Designing a nanobody against Arabidopsis TCHQD

The target is the glutathione S-transferase TCHQD from Arabidopsis thaliana: MQLYHHPYSIDSQRVRLALEEKGIDYTSYHVNPITGKHMDPSFFRMNPNAKLPVFRNGSHIILDTIEIIEYLERIAEVSSGIEDATFNREVVEWMRKIREWESKLFTLAHIPDNRRLYVSKFLRMVVIARMAESPDLASAYHRKLREAYDTEDKLKDPGALRRSKDHLLRLLDEVETKLEGTTYLAGNEFSMADVMLIPVLARLSLLDLEEEYISSRKNLAEYWALVRRRPSYKKVIGRYFNGWRKYATLVKTWMFVRVRSLLRKY

The starting binder is this nanobody: QVQLQESGGGLVQPGGSLRLSCAASGFTFSSYAMSWVRQAPGEGREWVSSISGSGGSTYYADSVKGRFTIARDNVKNTLYLLMDSLKSDDTAVYYCARDYRYSGSWDEYFDYWGQGTQVTVSS

This is the structural model for those sequences.
Amino acid sequence: MQLYHHPYSIDSQRVRLALEEKGIDYTSYHVNPITGKHMDPSFFRMNPNAKLPVFRNGSHIILDTIEIIEYLERIAEVSSGIEDATFNREVVEWMRKIREWESKLFTLAHIPDNRRLYVSKFLRMVVIARMAESPDLASAYHRKLREAYDTEDKLKDPGALRRSKDHLLRLLDEVETKLEGTTYLAGNEFSMADVMLIPVLARLSLLDLEEEYISSRKNLAEYWALVRRRPSYKKVIGRYFNGWRKYATLVKTWMFVRVRSLLRKY
Amino acid sequence: QVQLQESGGGLVQPGGSLRLSCAASGFTFSSYAMSWVRQAPGEGREWVSSISGSGGSTYYADSVKGRFTIARDNVKNTLYLLMDSLKSDDTAVYYCARDYRYSGSWDEYFDYWGQGTQVTVSS
């Protein structure tokens, strides 16, 4: 089983948490979306939406995060003979509810304008270069270019940003209320609902927003402290949010983007 | 409120073709697997086919493999069942169901159903 992902991608973290919690072995391939590597023609043919993660098991390629998790549930069920998902409607409802929150717009809104513009311009130039290099894929690359402009337009719309924030606040209030009666999101046992939520909380931590969104909610704060002690969290998220790895990733990313821009080799 | 409405049923001769449609509203269509289930007169419900939320995975009962094709249009919020090489055994009421499980091939967590559309295959 192969996973193409980036350690700081929310959906990549969701799939990796699911794999680790189920004890499933996989081969990890890092693809940094800020460098535009996910737009390379060979990767784009496998993944025309240029989204991470990409899960591969032989000839099976699965691109949707929840479909990947359900595939992993099925594999675990077949090998163990235990049918966990049959009575777990609440887990599925939580997974869908959590996925509906737009994390990309929220994240970009918390990055300084000059960094957003530089990265956005670089990625647009990468897409234009790839369209010229691969005429057979030009229509799909053109869609990616339109998506980039649409995102930039949403960042100029205060209503879109406010709606994303209000949506997150409502979600976290629902989570806070639920955790009053249970240890984990969908009950007293860890589930795939927690796998969907934990990367959202980790993103808030990465953006230095814990006090505003997490610590202000007693039950959520206790939950956040609890889930960070899990081996899966330490391996998938905690390992990459600390010290040297975070710094090294930032330096490598900016050097790559800078050199490629200066050479005009996108 | 979740609504599912089937259409496209009718009378057809053996070896003929039909296309069933199911219009969905009241929920985020692309977030749910969808299934077709049929019920012949005097029989229990029989699962026919399922499709994942993205449309990337499709599943078929052995009785319809190679003859039926499930598809979805997530822009139009519509589920389809293309039925070819129809047999008299395919005579049933066909239901569109929202499949609670993302894969749709597992035993059934169908939480919402349409009204059904009659398919009759006779000479």

The target site is mostly helical and highly charged. It offers acidic Glu67 and Glu70, basic Arg74, Arg89 and Arg96, and nonpolar Ile66, Phe87 and Val92. Numbering runs sequentially along each chain, without an antibody scheme.

Every structure and every effect on binding described here is computed rather than measured. Each variant carries binder substitutions made on the template, the best design so far. The first template is the starting nanobody, which cannot be placed reliably on the target.

Q: What does Asp107→Lys in CDR3 do?

A: Predicted affinity is higher, and this variant becomes the template. The nanobody now settles into a defined position, although Lys107 makes no lasting contact with the target. The charge reversal may act through the loop's shape or overall electrostatics; direct contacts do not explain it.

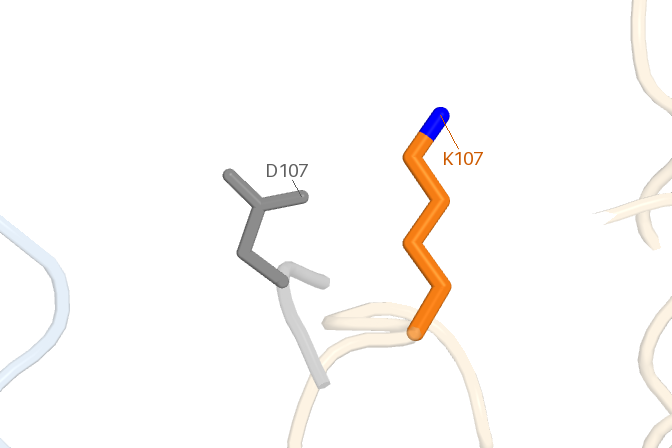
Asp107→Lys is shown with the old binder laid onto the new pose, the old side chain gray and the new orange; target residues, blue elsewhere, are too distant to draw. Only one of the repeated predictions is pictured each time, with dashes for its possible hydrogen bonds; some don't hold up in repeat predictions, and the text doesn't count them.

Q: What follows from Tyr32→Gln/Tyr102→Asn/Tyr109→Phe, spanning CDR1 and CDR3?

A: Predicted affinity is far lower. In the template, Tyr32 rests against the target's Arg96 and Tyr109 against its Phe87. Binder Tyr102 lies among target Asp64, Ile66, Glu67 and Arg99, hydrogen bonding to Asp64. The variant has no dependable placement. Losing aromatic surface is a plausible cause, but no single substitution can be blamed.

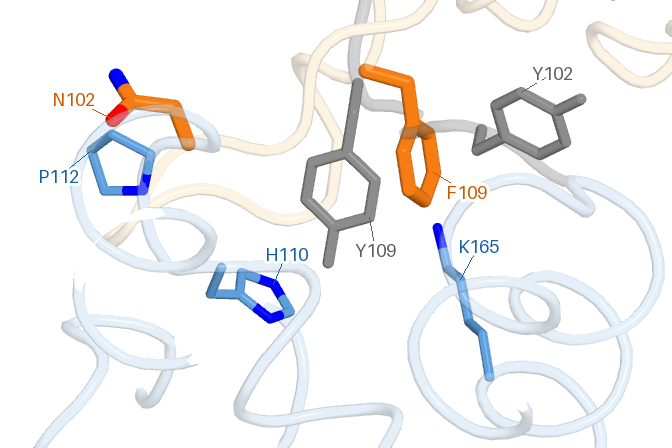
Tyr102→Asn/Tyr109→Phe appears with target His110, Pro112 and Lys165, the old binder laid onto the new pose.

Q: How does Tyr100→Phe/Trp106→Tyr/Lys107→Asp, all in CDR3, fare?

A: It gives much lower predicted affinity, and its position becomes uncertain. Binder Tyr100 hydrogen bonds to the target's Glu93 and Arg89 backbone in the template, and phenylalanine lacks its hydroxyl. The variant also shrinks the ring lying against target Glu70 and Arg74 and undoes the earlier charge reversal. Any of these could contribute.

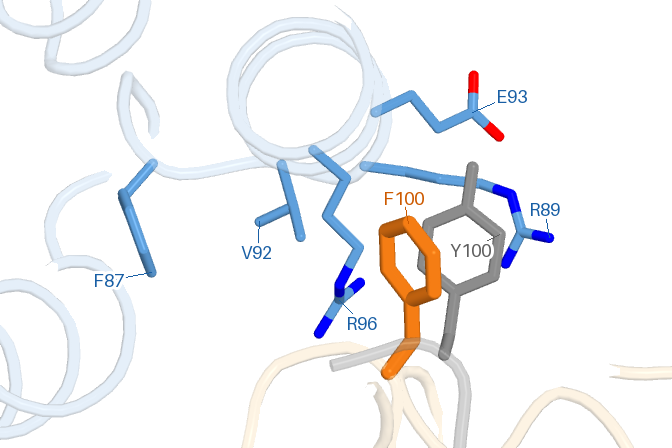
Tyr100→Phe is shown with target Phe87, Arg89, Val92, Glu93 and Arg96.

Q: What about Ser54→Gln/Tyr100→Glu, in CDR2 and CDR3?

A: Predicted affinity is about the same, so the template stays. Gln54 loses serine's hydrogen bond to target Glu67. Binder Glu100 gives up the target's Val92 and Glu93, but forms a salt bridge with its Arg89 and keeps the backbone hydrogen bond to its Arg96. The new charge pair may offset the losses.

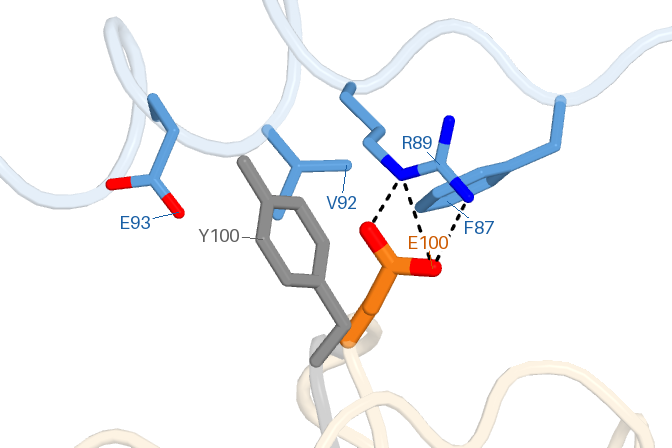
Tyr100→Glu is shown with target Phe87, Arg89, Val92 and Glu93.

Q: What happens with Trp106→Tyr/Glu108→Pro?

A: The result is far lower predicted affinity, with no trustworthy binding geometry. Binder Glu108 has no persistent target contact to lose, so proline may instead distort CDR3 by restricting its backbone. The smaller ring at 106 could add to the cost.

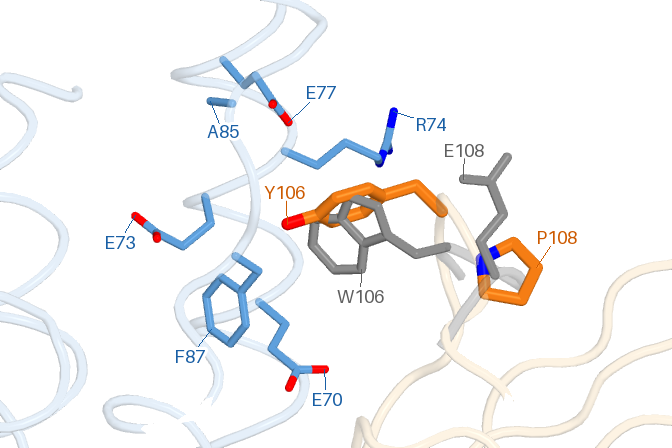
Trp106→Tyr/Glu108→Pro appears with target residues including Glu70, Arg74 and Phe87.

Q: And with Ser105→Asp/Trp106→Tyr?

A: Predicted affinity hardly moves, and the template is kept. Asp105 turns a glancing contact with target Arg74 into a salt bridge, while Tyr106 stays against that arginine but leaves target Glu70. Tyrosine at 106 is therefore tolerable here, suggesting either that proline causes the previous drop or that Asp105 compensates.

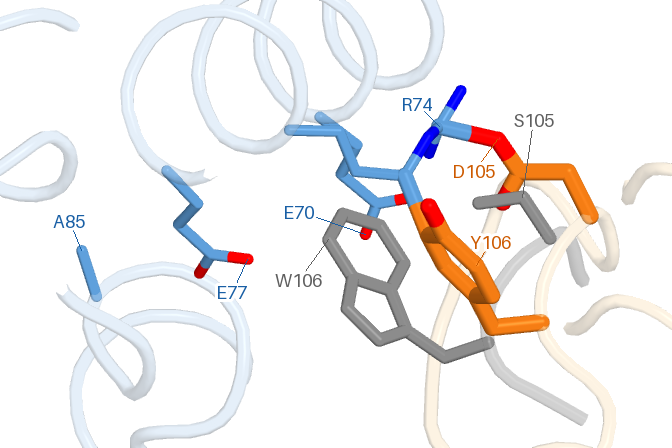
Ser105→Asp/Trp106→Tyr appears with target Glu70, Arg74, Glu77 and Ala85.

Q: Where does Tyr100→Trp/Trp106→Tyr/Lys107→Asp lead?

A: To higher predicted affinity, and all three substitutions enter the template. Trp100 gives up tyrosine's side-chain hydrogen bonds and lies across target Asn88, Arg89 and Val92, while binder Asp111 gains a salt bridge to that arginine. Neither Tyr106 nor Asp107 holds a stable contact. This design differs from the earlier Phe100 variant only at position 100, so tryptophan accounts for the gap between them, probably through its broader ring.

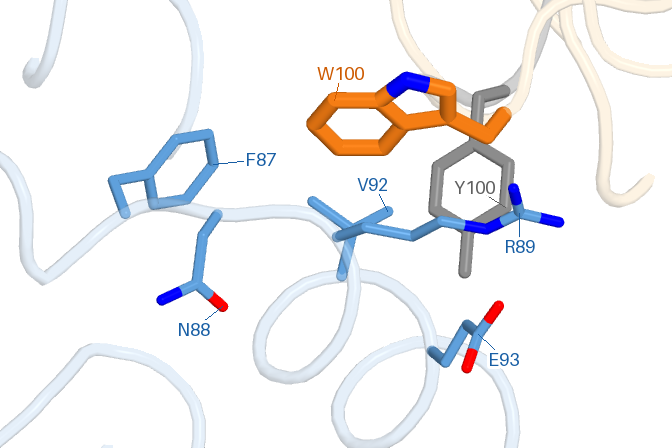
Tyr100→Trp is shown with target Phe87, Asn88, Arg89, Val92 and Glu93.

Q: What does Trp100→Tyr/Asp107→Arg bring?

A: Lower predicted affinity, and an unresolved placement. Removing the indole from target Asn88, Arg89 and Val92 may be responsible. Yet Tyr100 serves in an earlier template alongside Trp106 and Lys107, so context or the new arginine may matter too.

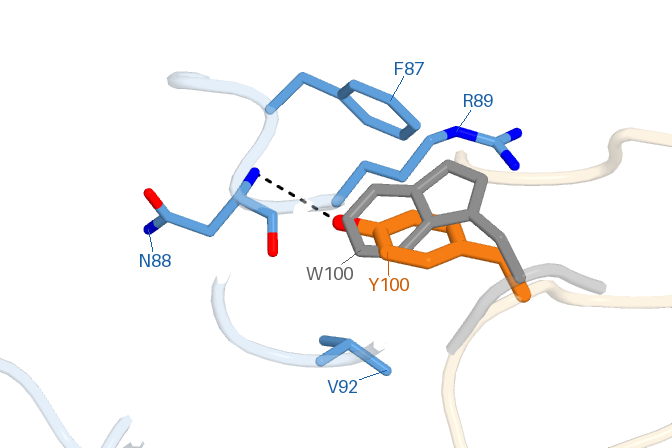
Trp100→Tyr is shown with target Phe87, Asn88, Arg89 and Val92.

Q: How does Ser50→Thr/Ser105→Tyr, in CDR2 and CDR3, compare?

A: Predicted affinity is essentially unchanged, and the template stands. Binder position 50 makes no regular target contact either way. Tyr105 leans on target Arg74, which serine only brushes, but binder Ser52 and Ser54 lose their hydrogen bonds to target Glu67. Gain and loss may cancel.

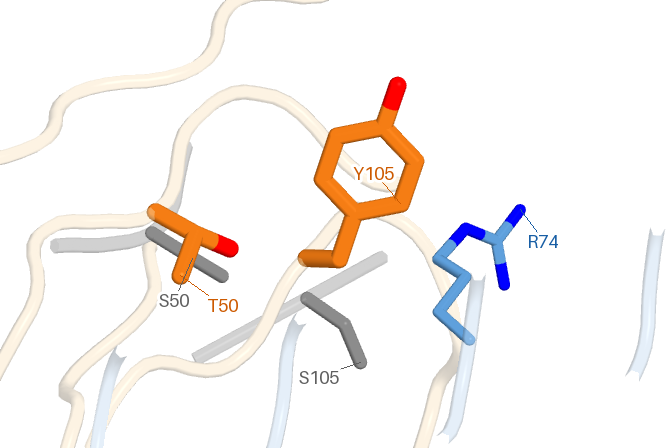
Ser50→Thr/Ser105→Tyr appears with target Arg74.

Q: What comes of Gly53→Thr/Ser105→Tyr/Tyr109→Glu?

A: Predicted affinity is higher, making this the template. In CDR2, Thr53 hydrogen bonds to target Glu67 through both backbone and side chain, where glycine has no consistent contact. Tyr105 again meets target Arg74, Glu109 only grazes target Arg89, and binder Tyr102 now reaches target Val92 and Arg96. Hydroxyls suit a carboxylate, so Thr53 is a likely contributor, though it is not tested alone.

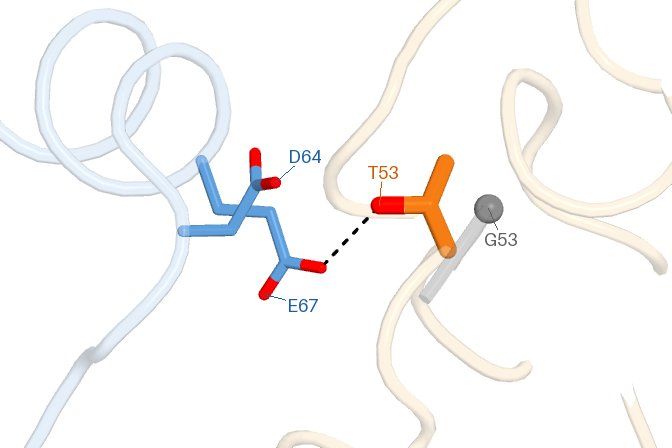
Gly53→Thr is shown with target Asp64 and Glu67.

Q: What is the effect of Arg101→Tyr in CDR3?

A: Predicted affinity is much lower, and the nanobody no longer docks convincingly. Arg101 only skims target Glu70, Glu83, Val92 and Arg96, so its contacts do not explain so large an effect. Its charge may suit the nearby glutamates, or a rigid ring may not fit the loop.

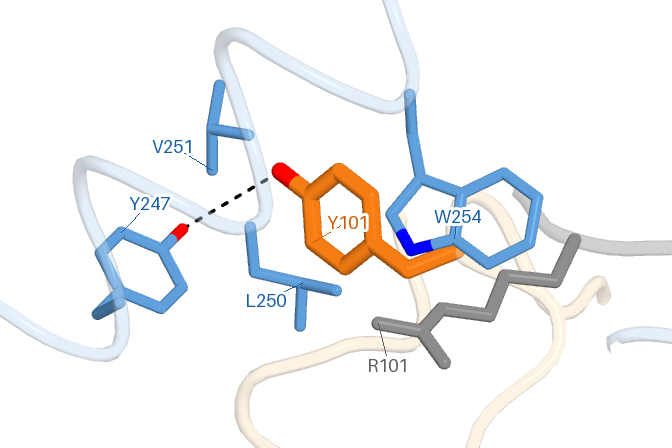
Arg101→Tyr appears with target Tyr247, Leu250, Val251 and Trp254, the old binder laid onto the new pose.

Q: What about Thr28→Lys/Thr53→Ser/Tyr106→Trp, one in each CDR?

A: This variant has higher predicted affinity and takes over as template. Trp106 trades tyrosine's hydrogen bond to target Glu77 for close contact with target Glu70 and Arg74. Ser53 preserves the bonds to target Glu67, and Lys28, like threonine, stays at the fringe of target Glu100. Binder Tyr102 also gains a hydrogen bond to target Arg96. The restored indole is the likeliest cause, though that is an inference.

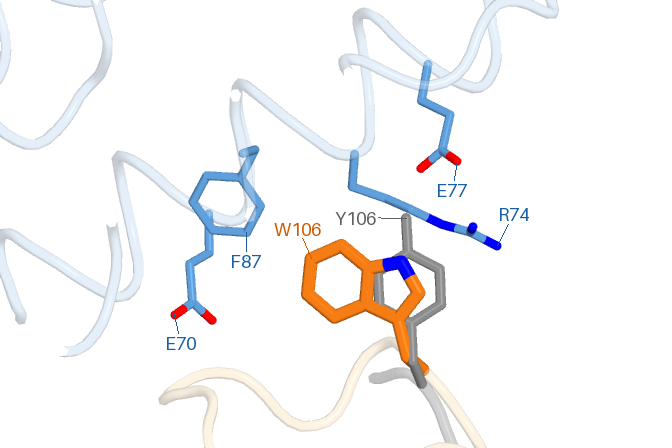
Tyr106→Trp is shown with target Glu70, Arg74, Glu77 and Phe87.

Q: How does Ser57→Thr/Asp107→Lys turn out?

A: Predicted affinity is higher, and both substitutions are carried forward. Thr57 in CDR2 picks up a faint contact with target His60, and binder Arg101 settles against target Glu70. Position 107 still has no stable partner. These contacts explain little, although the same charge reversal helps on its own in the first variant.

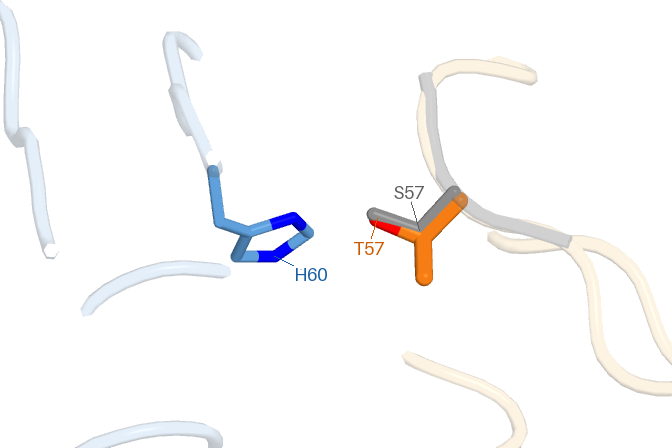
Ser57→Thr is shown with target His60.

Q: What does Tyr102→Gln/Trp106→Tyr do?

A: It leaves predicted affinity far lower. Gln102 hydrogen bonds to target Arg96 and Arg99 and still contacts target Ile66, but loses the ring's packing against target Val92 and Arg96. Tyr106 scarcely reaches target Glu70, whereas tryptophan covers target Glu70, Arg74 and Phe87. Polar bonds apparently cannot replace the combined aromatic surface.

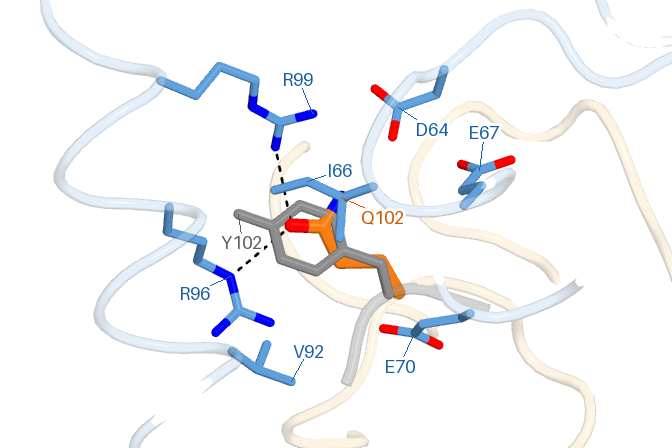
Tyr102→Gln appears with target residues including Ile66, Glu70, Val92, Arg96 and Arg99.

The best design carries Thr28→Lys/Gly53→Ser/Ser57→Thr/Tyr100→Trp/Ser105→Tyr/Asp107→Lys/Tyr109→Glu. Its interface is confidently modelled, and its predicted affinity is far higher than the starting nanobody's.

Its sequence is: QVQLQESGGGLVQPGGSLRLSCAASGFKFSSYAMSWVRQAPGEGREWVSSISSSGGTTYYADSVKGRFTIARDNVKNTLYLLMDSLKSDDTAVYYCARDWRYSGYWKEEFDYWGQGTQVTVSS

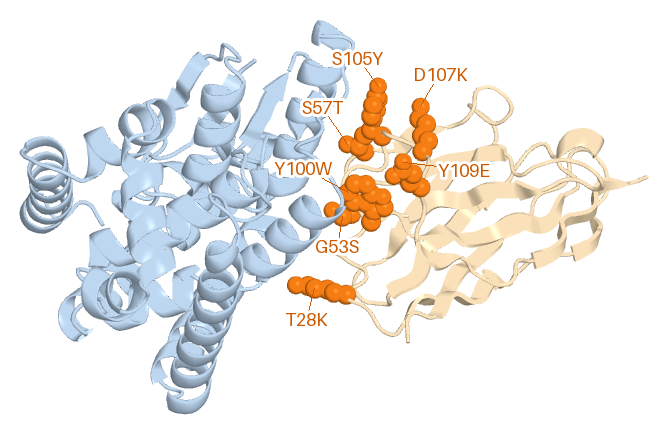
The final complex shows the target in pale blue and the binder in pale orange, with side chains that differ from the start as orange spheres.

What, then, does this target want? The predictions favor an aromatic CDR3: Trp100 against the target's Asn88, Arg89 and Val92, Tyr102 against its Ile66, Val92 and Arg96, and Trp106 against its Glu70, Arg74 and Phe87. Binder Tyr32 and Tyr105 add rings against target Arg96 and Arg74, respectively. Small hydroxyl residues suit the acids, with binder positions 52 to 54 bonding to target Glu67 and Ser103 to target Glu70. Among the binder's charges, the favored design pairs Asp111 with target Arg89 and keeps Arg101 and Lys107, whose value the contacts do not fully explain.

The predictions disfavor tyrosine at binder position 101 and phenylalanine in place of Trp100. Less certainly, since these come with other substitutions, they also argue against proline at 108 and against exchanging the ring at 102 for a polar amide.